The target is a DUF4186 domain-containing protein from Methanococcus maripaludis.

Target sequence: MDISDYKKYKEIYKKLMKSEFRAKFQLNNQDKEYIKNKGINKIQNHAFEFLNTRIKPGFIKNDGKQTPMKGHPVFIAQHATATCCRGCIQKWHKFPKNKELTDEEVEYLVGLVMFWINIQMMD

Starting nanobody, numbered sequentially rather than by an antibody scheme: QLQLVESGGGLVQAGGSLRLSCTASGLSITMGWFRQGPGKEREFVASISVLYGKTYYADSVKGRFTISRDNAKNTLYLQMNSLKSEDTAVYYCAAGYLTGKLTLSKVDYWGKGTRVTVSS

Predicted structure:
């Protein structure tokens, strides 16, 4: 189906799934019900708020710990897509740490997080 | 999966105004409007970034058309002022998942279109 056919996201998704750590993250049934009840647009807004406030800044005290390992489905998605901290983002997405992300970079990361969530919801 | 439903098209006199609406049933990163006049190729009109609200306009409509979006309603608008006969076209709502200006190659979903006729 062409609905999830983002060529760029598909390519990075393949690379992420080769990582044992990244590949282990999954949404459980409770996560999926939460997403259904809130609506996918609300979840995108949550992802934007989390990345825009916690990840975008150029200086982050305690980088590497700003995204919880559990809780909100977006946190799970961030760990699965290596969008959980600036070190991970620099390694996997090549956006330098120690400088504020651009609006376009934040939009890319939100899109990737939602791409992963959409794949999980199709299962 | 994502459905786009346009409304607001109609007949208007040159110099008049018209507002198009498009309601989306799902996610996108960019939304925009394209148009196709009689015997012409579909062309870009305007686009807006869903998250930051950055806008892009074709030169032919800049200053006359305004694109906007209501995030709560997931609804895209196109305010068309100072309409000219060359604005006569079918206007298509479009959505995509890639960032930046919504170029034709980036469109993932199309609406069915709404007809705008500008009489003089």
């Amino acid at each position: 189906m062409d609905i999830s056919d983002y060529k760029k996201y598909k390519e990075i998704y393949k690379k992420l799934m080769k990582s044992e750590f990244r590949a282990k993250f999954q949404l459980n049934n409770q996560d999926k019900e939460y997403i259904k009840n809130k609506g996918i647009n609300k979840i995108q807004n949550h992802a934007f708020e989390f990345l825009n406030t916690r990840i975008k800044p150029g200086f982050i005290k305690n980088d590497g710990k700003q995204t919880p390992m559990k809780g909100h489905p977006v946190f799970i998605a961030q760990h699965a897509t290596a969008t959980c901290c600036r070190g991970c983002i620099q390694k996997w997405h090549k956006f330098p740490k120690n400088k504020e992300l651009t609006d376009e970079e934040v939009e890319y990361l939100v899109g990737l997080v939602m791409f992963w969530i959409n794949i999980q919801m199709m299962d | 999966q994502l459905q786009l439903v346009e409304s607001g098209g109609g007949l208007v006199q040159a110099g008049g105004s018209l507002r198009l609406s498009c309601t989306a049933s799902g996610l996108s990163i960019t939304m925009g409007w394209f148009r196709q006049g009689p015997g012409k190729e579909r062309e870009f009109v305007a686009s807006i970034s869903v998250l930051y609200g950055k806008t892009y306009y074709a030169d032919s409509v800049k200053g006359r058309f305004t694109i906007s979006r209501d995030n709560a309603k997931n609804t895209l608008y196109l305010q068309m002022n100072s309409l000219k006969s060359e604005d006569t076209a079918v206007y298509y709502c479009a959505a995509g998942y890639l960032t930046g200006k919504l170029t034709l190659s980036k469109v993932d979903y199309w609406g069915k279109g709404t007809r705008v006729t500008v009489s003089s």

All structures and shifts in binding described here are computed, not measured.

Do the binder changes Leu27Ile and Gly96Ser leave the target bound more firmly than the starting design does? Yes, far more firmly in the prediction, and this design becomes the incumbent. Ile27 rests against target Ile40, Asn41, Gln44 and Met114, just as leucine does, and position 96 has no lasting contact either way. The contacts do not explain the gain, and neither change can take sole credit.

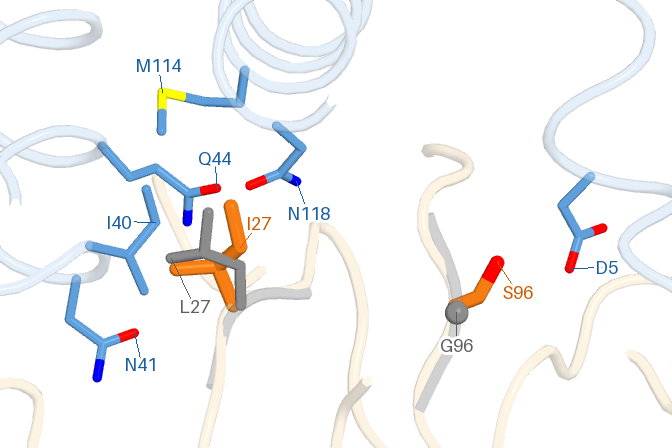
Leu27Ile and Gly96Ser, with old side chains gray, new ones orange, and target Asp5, Ile40, Asn41, Gln44 and Met114 blue. Dashes in these pictures mark polar contacts in a single prediction; the text goes by what most predictions agree on, which may be fewer bonds.

Suppose Val50Leu and Ser96Met are present. Is the nanobody expected to become a poorer binder? Yes, a far poorer one, with no reliable bound arrangement. In the incumbent, Val50 only grazes target Gln44 and Ser96 has no regular partner, so the extra bulk may disturb the nanobody's own shape.

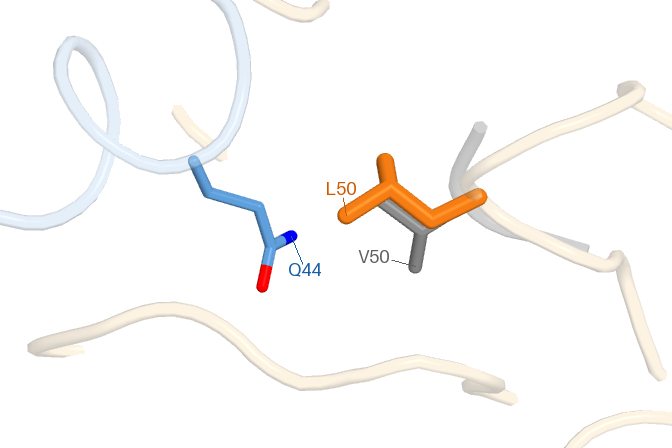
Val50Leu laid onto the incumbent's pose, with target Gln44.

Suppose someone swaps in Ser96Gly and Ser105Tyr. Is that an upgrade for predicted binding? No, a large downgrade. Neither binder serine steadily touches the target, yet the complex becomes uncertain without them. Ser96 may support its loop, but the new tyrosine could equally be responsible.

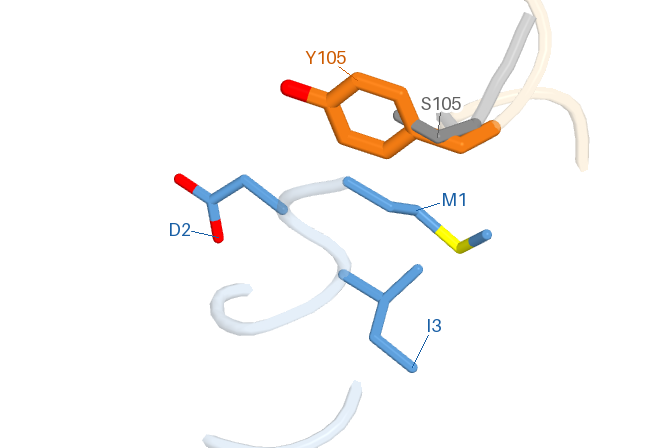
Ser105Tyr, with target Met1, Asp2 and Ile3.

Is the Tyr97Arg design better, worse or the same as the incumbent for predicted binding? Worse. Arginine keeps tyrosine's contact with target Tyr6 and adds a hydrogen bond to it. Elsewhere, binder Lys54 gains a salt bridge to target Glu104, while binder Tyr52 loses its hydrogen bond to target Lys56. That loss, or giving up an aromatic pairing, may outweigh the new polar contacts.

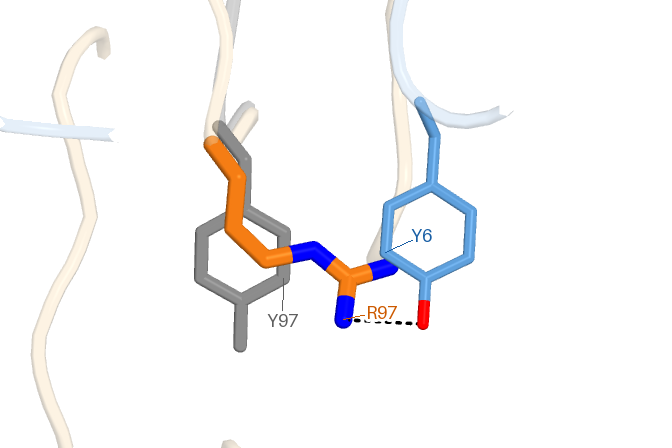
Tyr97Arg, with target Tyr6.

Does Gly26Ala give a firmer modelled hold on the target than the incumbent has? No, a much looser one, with no clear docking position. Binder Gly26 only brushes target Asn41. Even a methyl group may crowd this spot, or the loop may need a backbone shape that glycine adopts most easily.

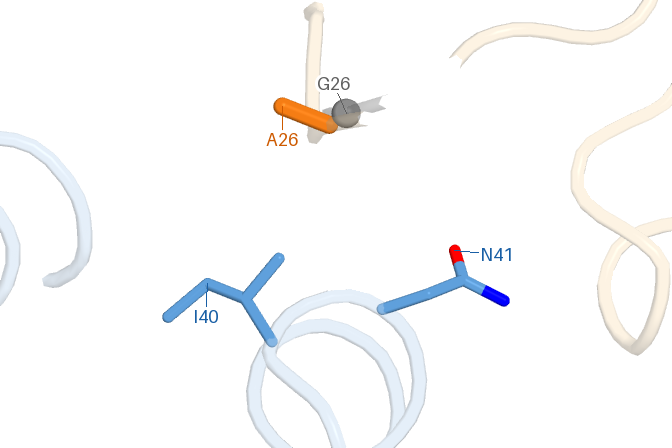
Gly26Ala, with target Ile40 and Asn41.

Suppose the nanobody carries Leu51Lys. Does it become a poorer binder? Yes, it is predicted to be far poorer, and cannot be placed with confidence. Binder Leu51 nestles among target Gln44, Phe48, Glu107 and Val110. Burying a charge beside the phenylalanine and valine probably costs more than the nearby glutamate can repay.

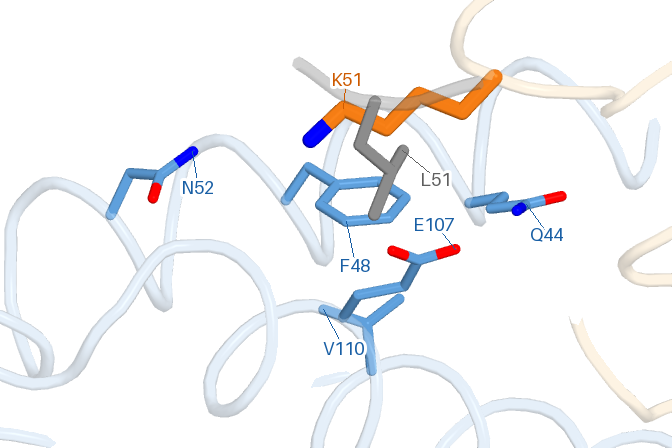
Leu51Lys, with target Gln44, Phe48, Glu107 and Val110.

Would swapping in Asp108Asn be an upgrade for computed binding? No, more of a wash, and the incumbent stays. Binder Asp108 lies against target Asp5, bringing like charges together, whereas the neutral asparagine touches target Ile3 instead. The repulsion may be mild, or its relief may be offset by the shifted contact.

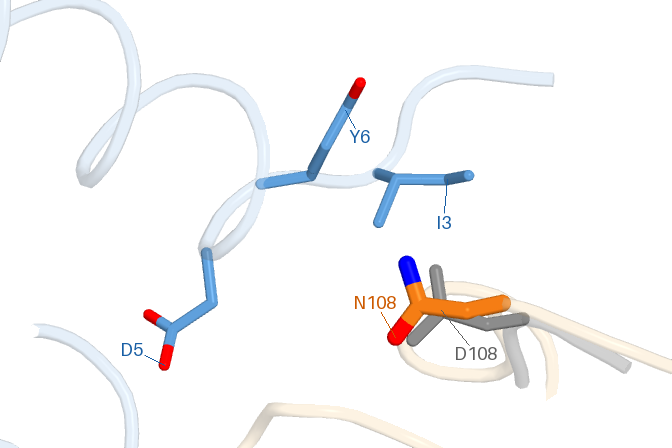
Asp108Asn, with target Ile3, Asp5 and Tyr6.

Is a design with Tyr52Thr and Ser96His expected to bind better, worse or the same? Far worse, with no settled binding mode. Binder Tyr52 lies against target Phe48, Asn52, Asp103, Val106 and Glu107, and hydrogen-bonds to target Asn52 and Lys56. Threonine is probably too short to span that site, though histidine at binder position 96 may also hurt.

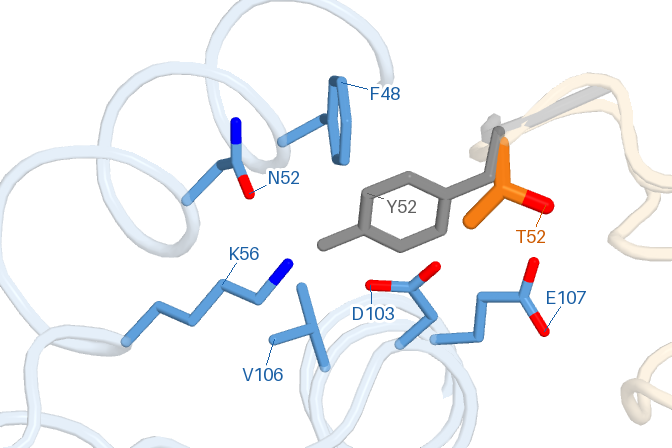
Tyr52Thr laid onto the incumbent's pose, with target Phe48, Asn52, Lys56 and Val106.

Do Gly26Leu and Ser28Asp leave the target more firmly bound? No, far less firmly by prediction, and the docking is unresolved. Binder Ser28 hydrogen-bonds to target Gln44 through its backbone, which aspartate could in principle also do. Since alanine alone is poorly tolerated at binder position 26, losing that glycine may be enough to explain the drop.

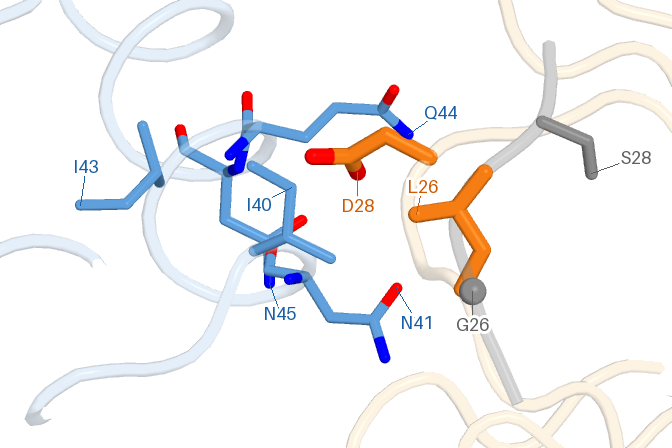
Gly26Leu and Ser28Asp laid onto the incumbent's pose, with target Ile40, Asn41, Gln44 and Asn45.

Suppose Ile27Phe is present. Is this a poorer binder in the model? No, about as good as before, so the incumbent keeps isoleucine. The ring retains target Gln44 and Met114 but trades Ile40 and Asn41 for Phe115 and Asn118, while binder Tyr52 stops packing against target Asn52. This patch seems to accept hydrophobic side chains of different shapes.

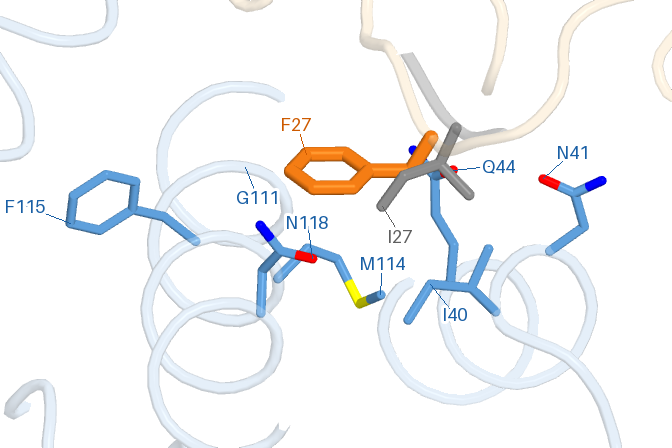
Ile27Phe, with target Ile40, Asn41, Gln44, Met114, Phe115 and Asn118.

Suppose someone introduces Ile27Phe together with Tyr52Leu. Is that an upgrade? No, a steep predicted downgrade that leaves no trustworthy complex. Ile27Phe alone makes little difference, which points to Tyr52Leu. Leucine is hydrophobic, but lacks both the flat ring and the hydroxyl that can reach target Asn52 and Lys56.

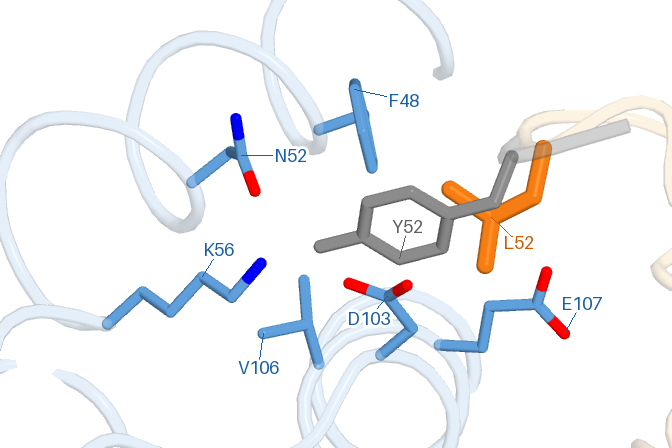
Tyr52Leu, with target Phe48, Asn52, Lys56 and Val106.

With Leu98Lys and Thr99Asn, is computed binding better, worse or the same? Much worse, and the nanobody's position becomes doubtful. Binder Leu98 has no stable contact, but Thr99 touches target Glu104 and Glu107 and hydrogen-bonds to the latter. Asparagine may fit there less well, although its effect cannot be separated from the lysine's.

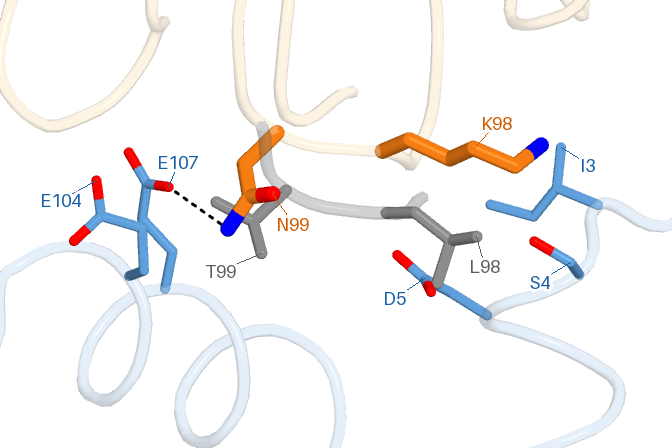
Leu98Lys and Thr99Asn, with target Asp5, Glu104 and Glu107.

Do Tyr52Asp and Leu98His tighten the predicted grip on the target? No, they loosen it greatly, and no dependable pose emerges. Aspartate removes the binder's ring and would put a negative charge near target Asp103 and Glu107. That is a plausible cause, with the histidine's share unknown.

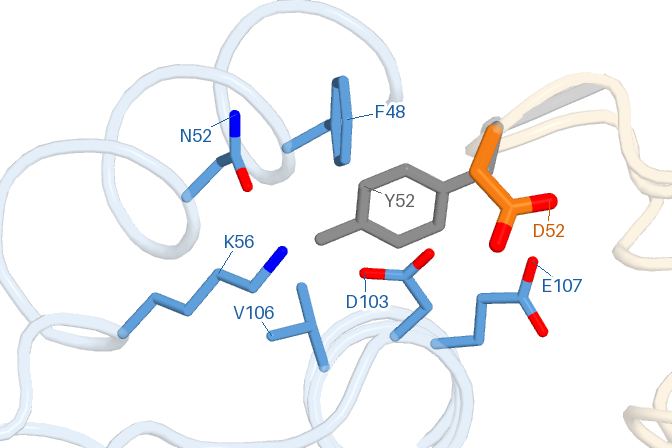
Tyr52Asp laid onto the incumbent's pose, with target Phe48, Lys56, Asp103 and Glu107.

Suppose the design includes Ile27Thr and Tyr97Asp. Is it expected to bind more poorly? Yes, far more poorly, without a convincing fit. Threonine offers less hydrophobic surface to target Ile40 and Met114, and aspartate has no ring to lay against target Tyr6. Either loss, or both, could matter.

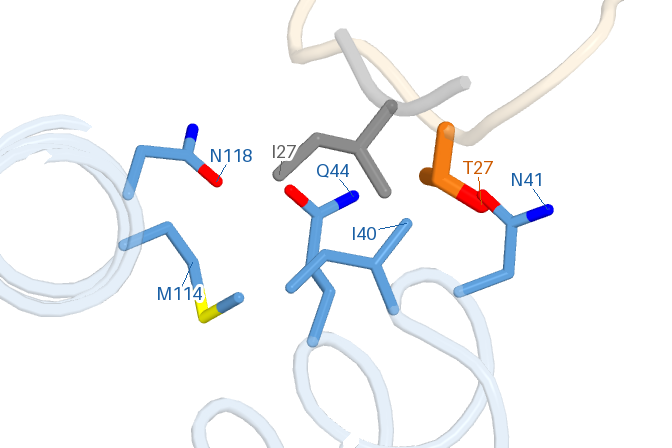
Ile27Thr laid onto the incumbent's pose, with target Ile40, Asn41, Gln44 and Met114.

Would Tyr52Arg on its own be an upgrade for modelled binding? No, a large downgrade, with the bound geometry left uncertain. A positive charge might seem to suit target Asp103 and Glu107, but flexible arginine probably cannot reproduce tyrosine's fit against target Phe48 and Val106 along with its hydrogen bonds.

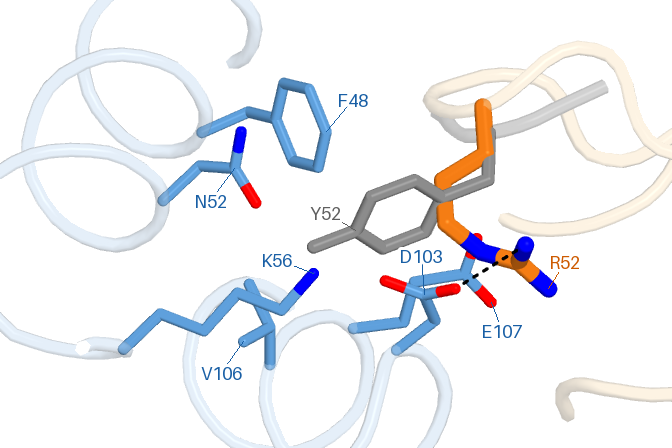
Tyr52Arg, with target Phe48, Asp103, Val106 and Glu107.

Is the Leu98Ser design better, worse or the same as the incumbent for predicted binding? Better, and it becomes the incumbent. Where leucine has no consistent partner, serine touches target Asp5 and hydrogen-bonds to its backbone. Binder Thr99 gains a backbone hydrogen bond to that same aspartate and a contact with target Tyr108, while binder Thr103 gains a hydrogen bond to target Asp2. The small polar side chain seems to let the loop settle against the target's N-terminal stretch.

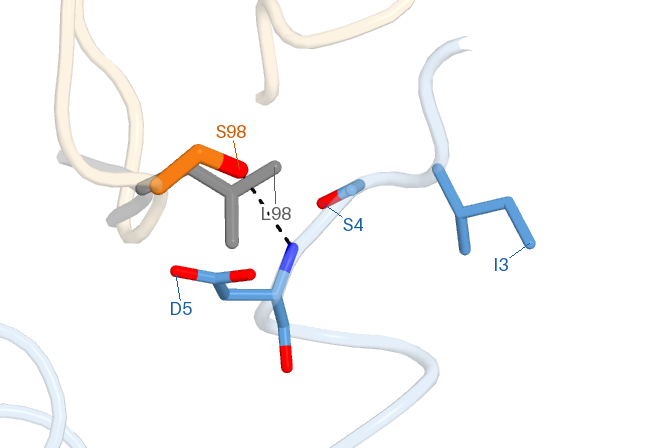
Leu98Ser, with target Ile3, Ser4 and Asp5.

The best design overall carries Leu27Ile, Gly96Ser and Leu98Ser. It is predicted to bind far better than the start, with moderate confidence in the modelled interface.

Final sequence: QLQLVESGGGLVQAGGSLRLSCTASGISITMGWFRQGPGKEREFVASISVLYGKTYYADSVKGRFTISRDNAKNTLYLQMNSLKSEDTAVYYCAASYSTGKLTLSKVDYWGKGTRVTVSS

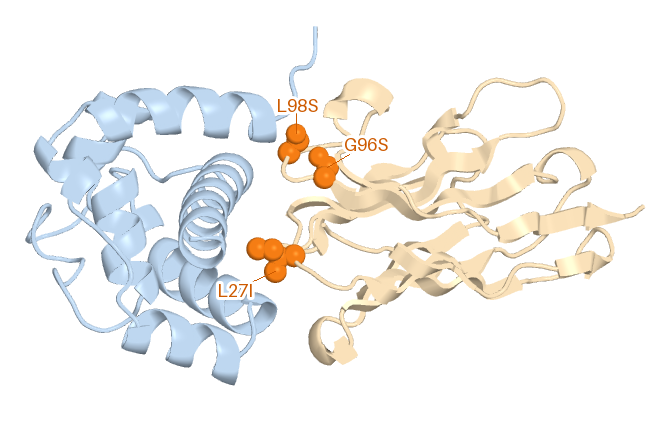
The final complex, with the target pale blue, the binder pale orange, and side chains that differ from the start as orange spheres.

For this target, the predictions favor a binder with hydrophobic Leu51 and aromatic, hydrogen-bonding Tyr52 around target Phe48. They also favor a sizeable hydrophobic residue at binder position 27, isoleucine or phenylalanine, against target Met114, and tyrosine at 97 against target Tyr6. Small polar Ser98 and Thr99 suit the binder loop facing target Asp5. Binder Gly26 is worth keeping despite its minimal contact, as is Ser96, though its evidence comes only from paired changes. The predictions disfavor lysine at binder position 51, arginine at 97, and smaller or charged replacements for Tyr52: even near acidic target residues, an added positive charge appears to be a poor trade for close packing.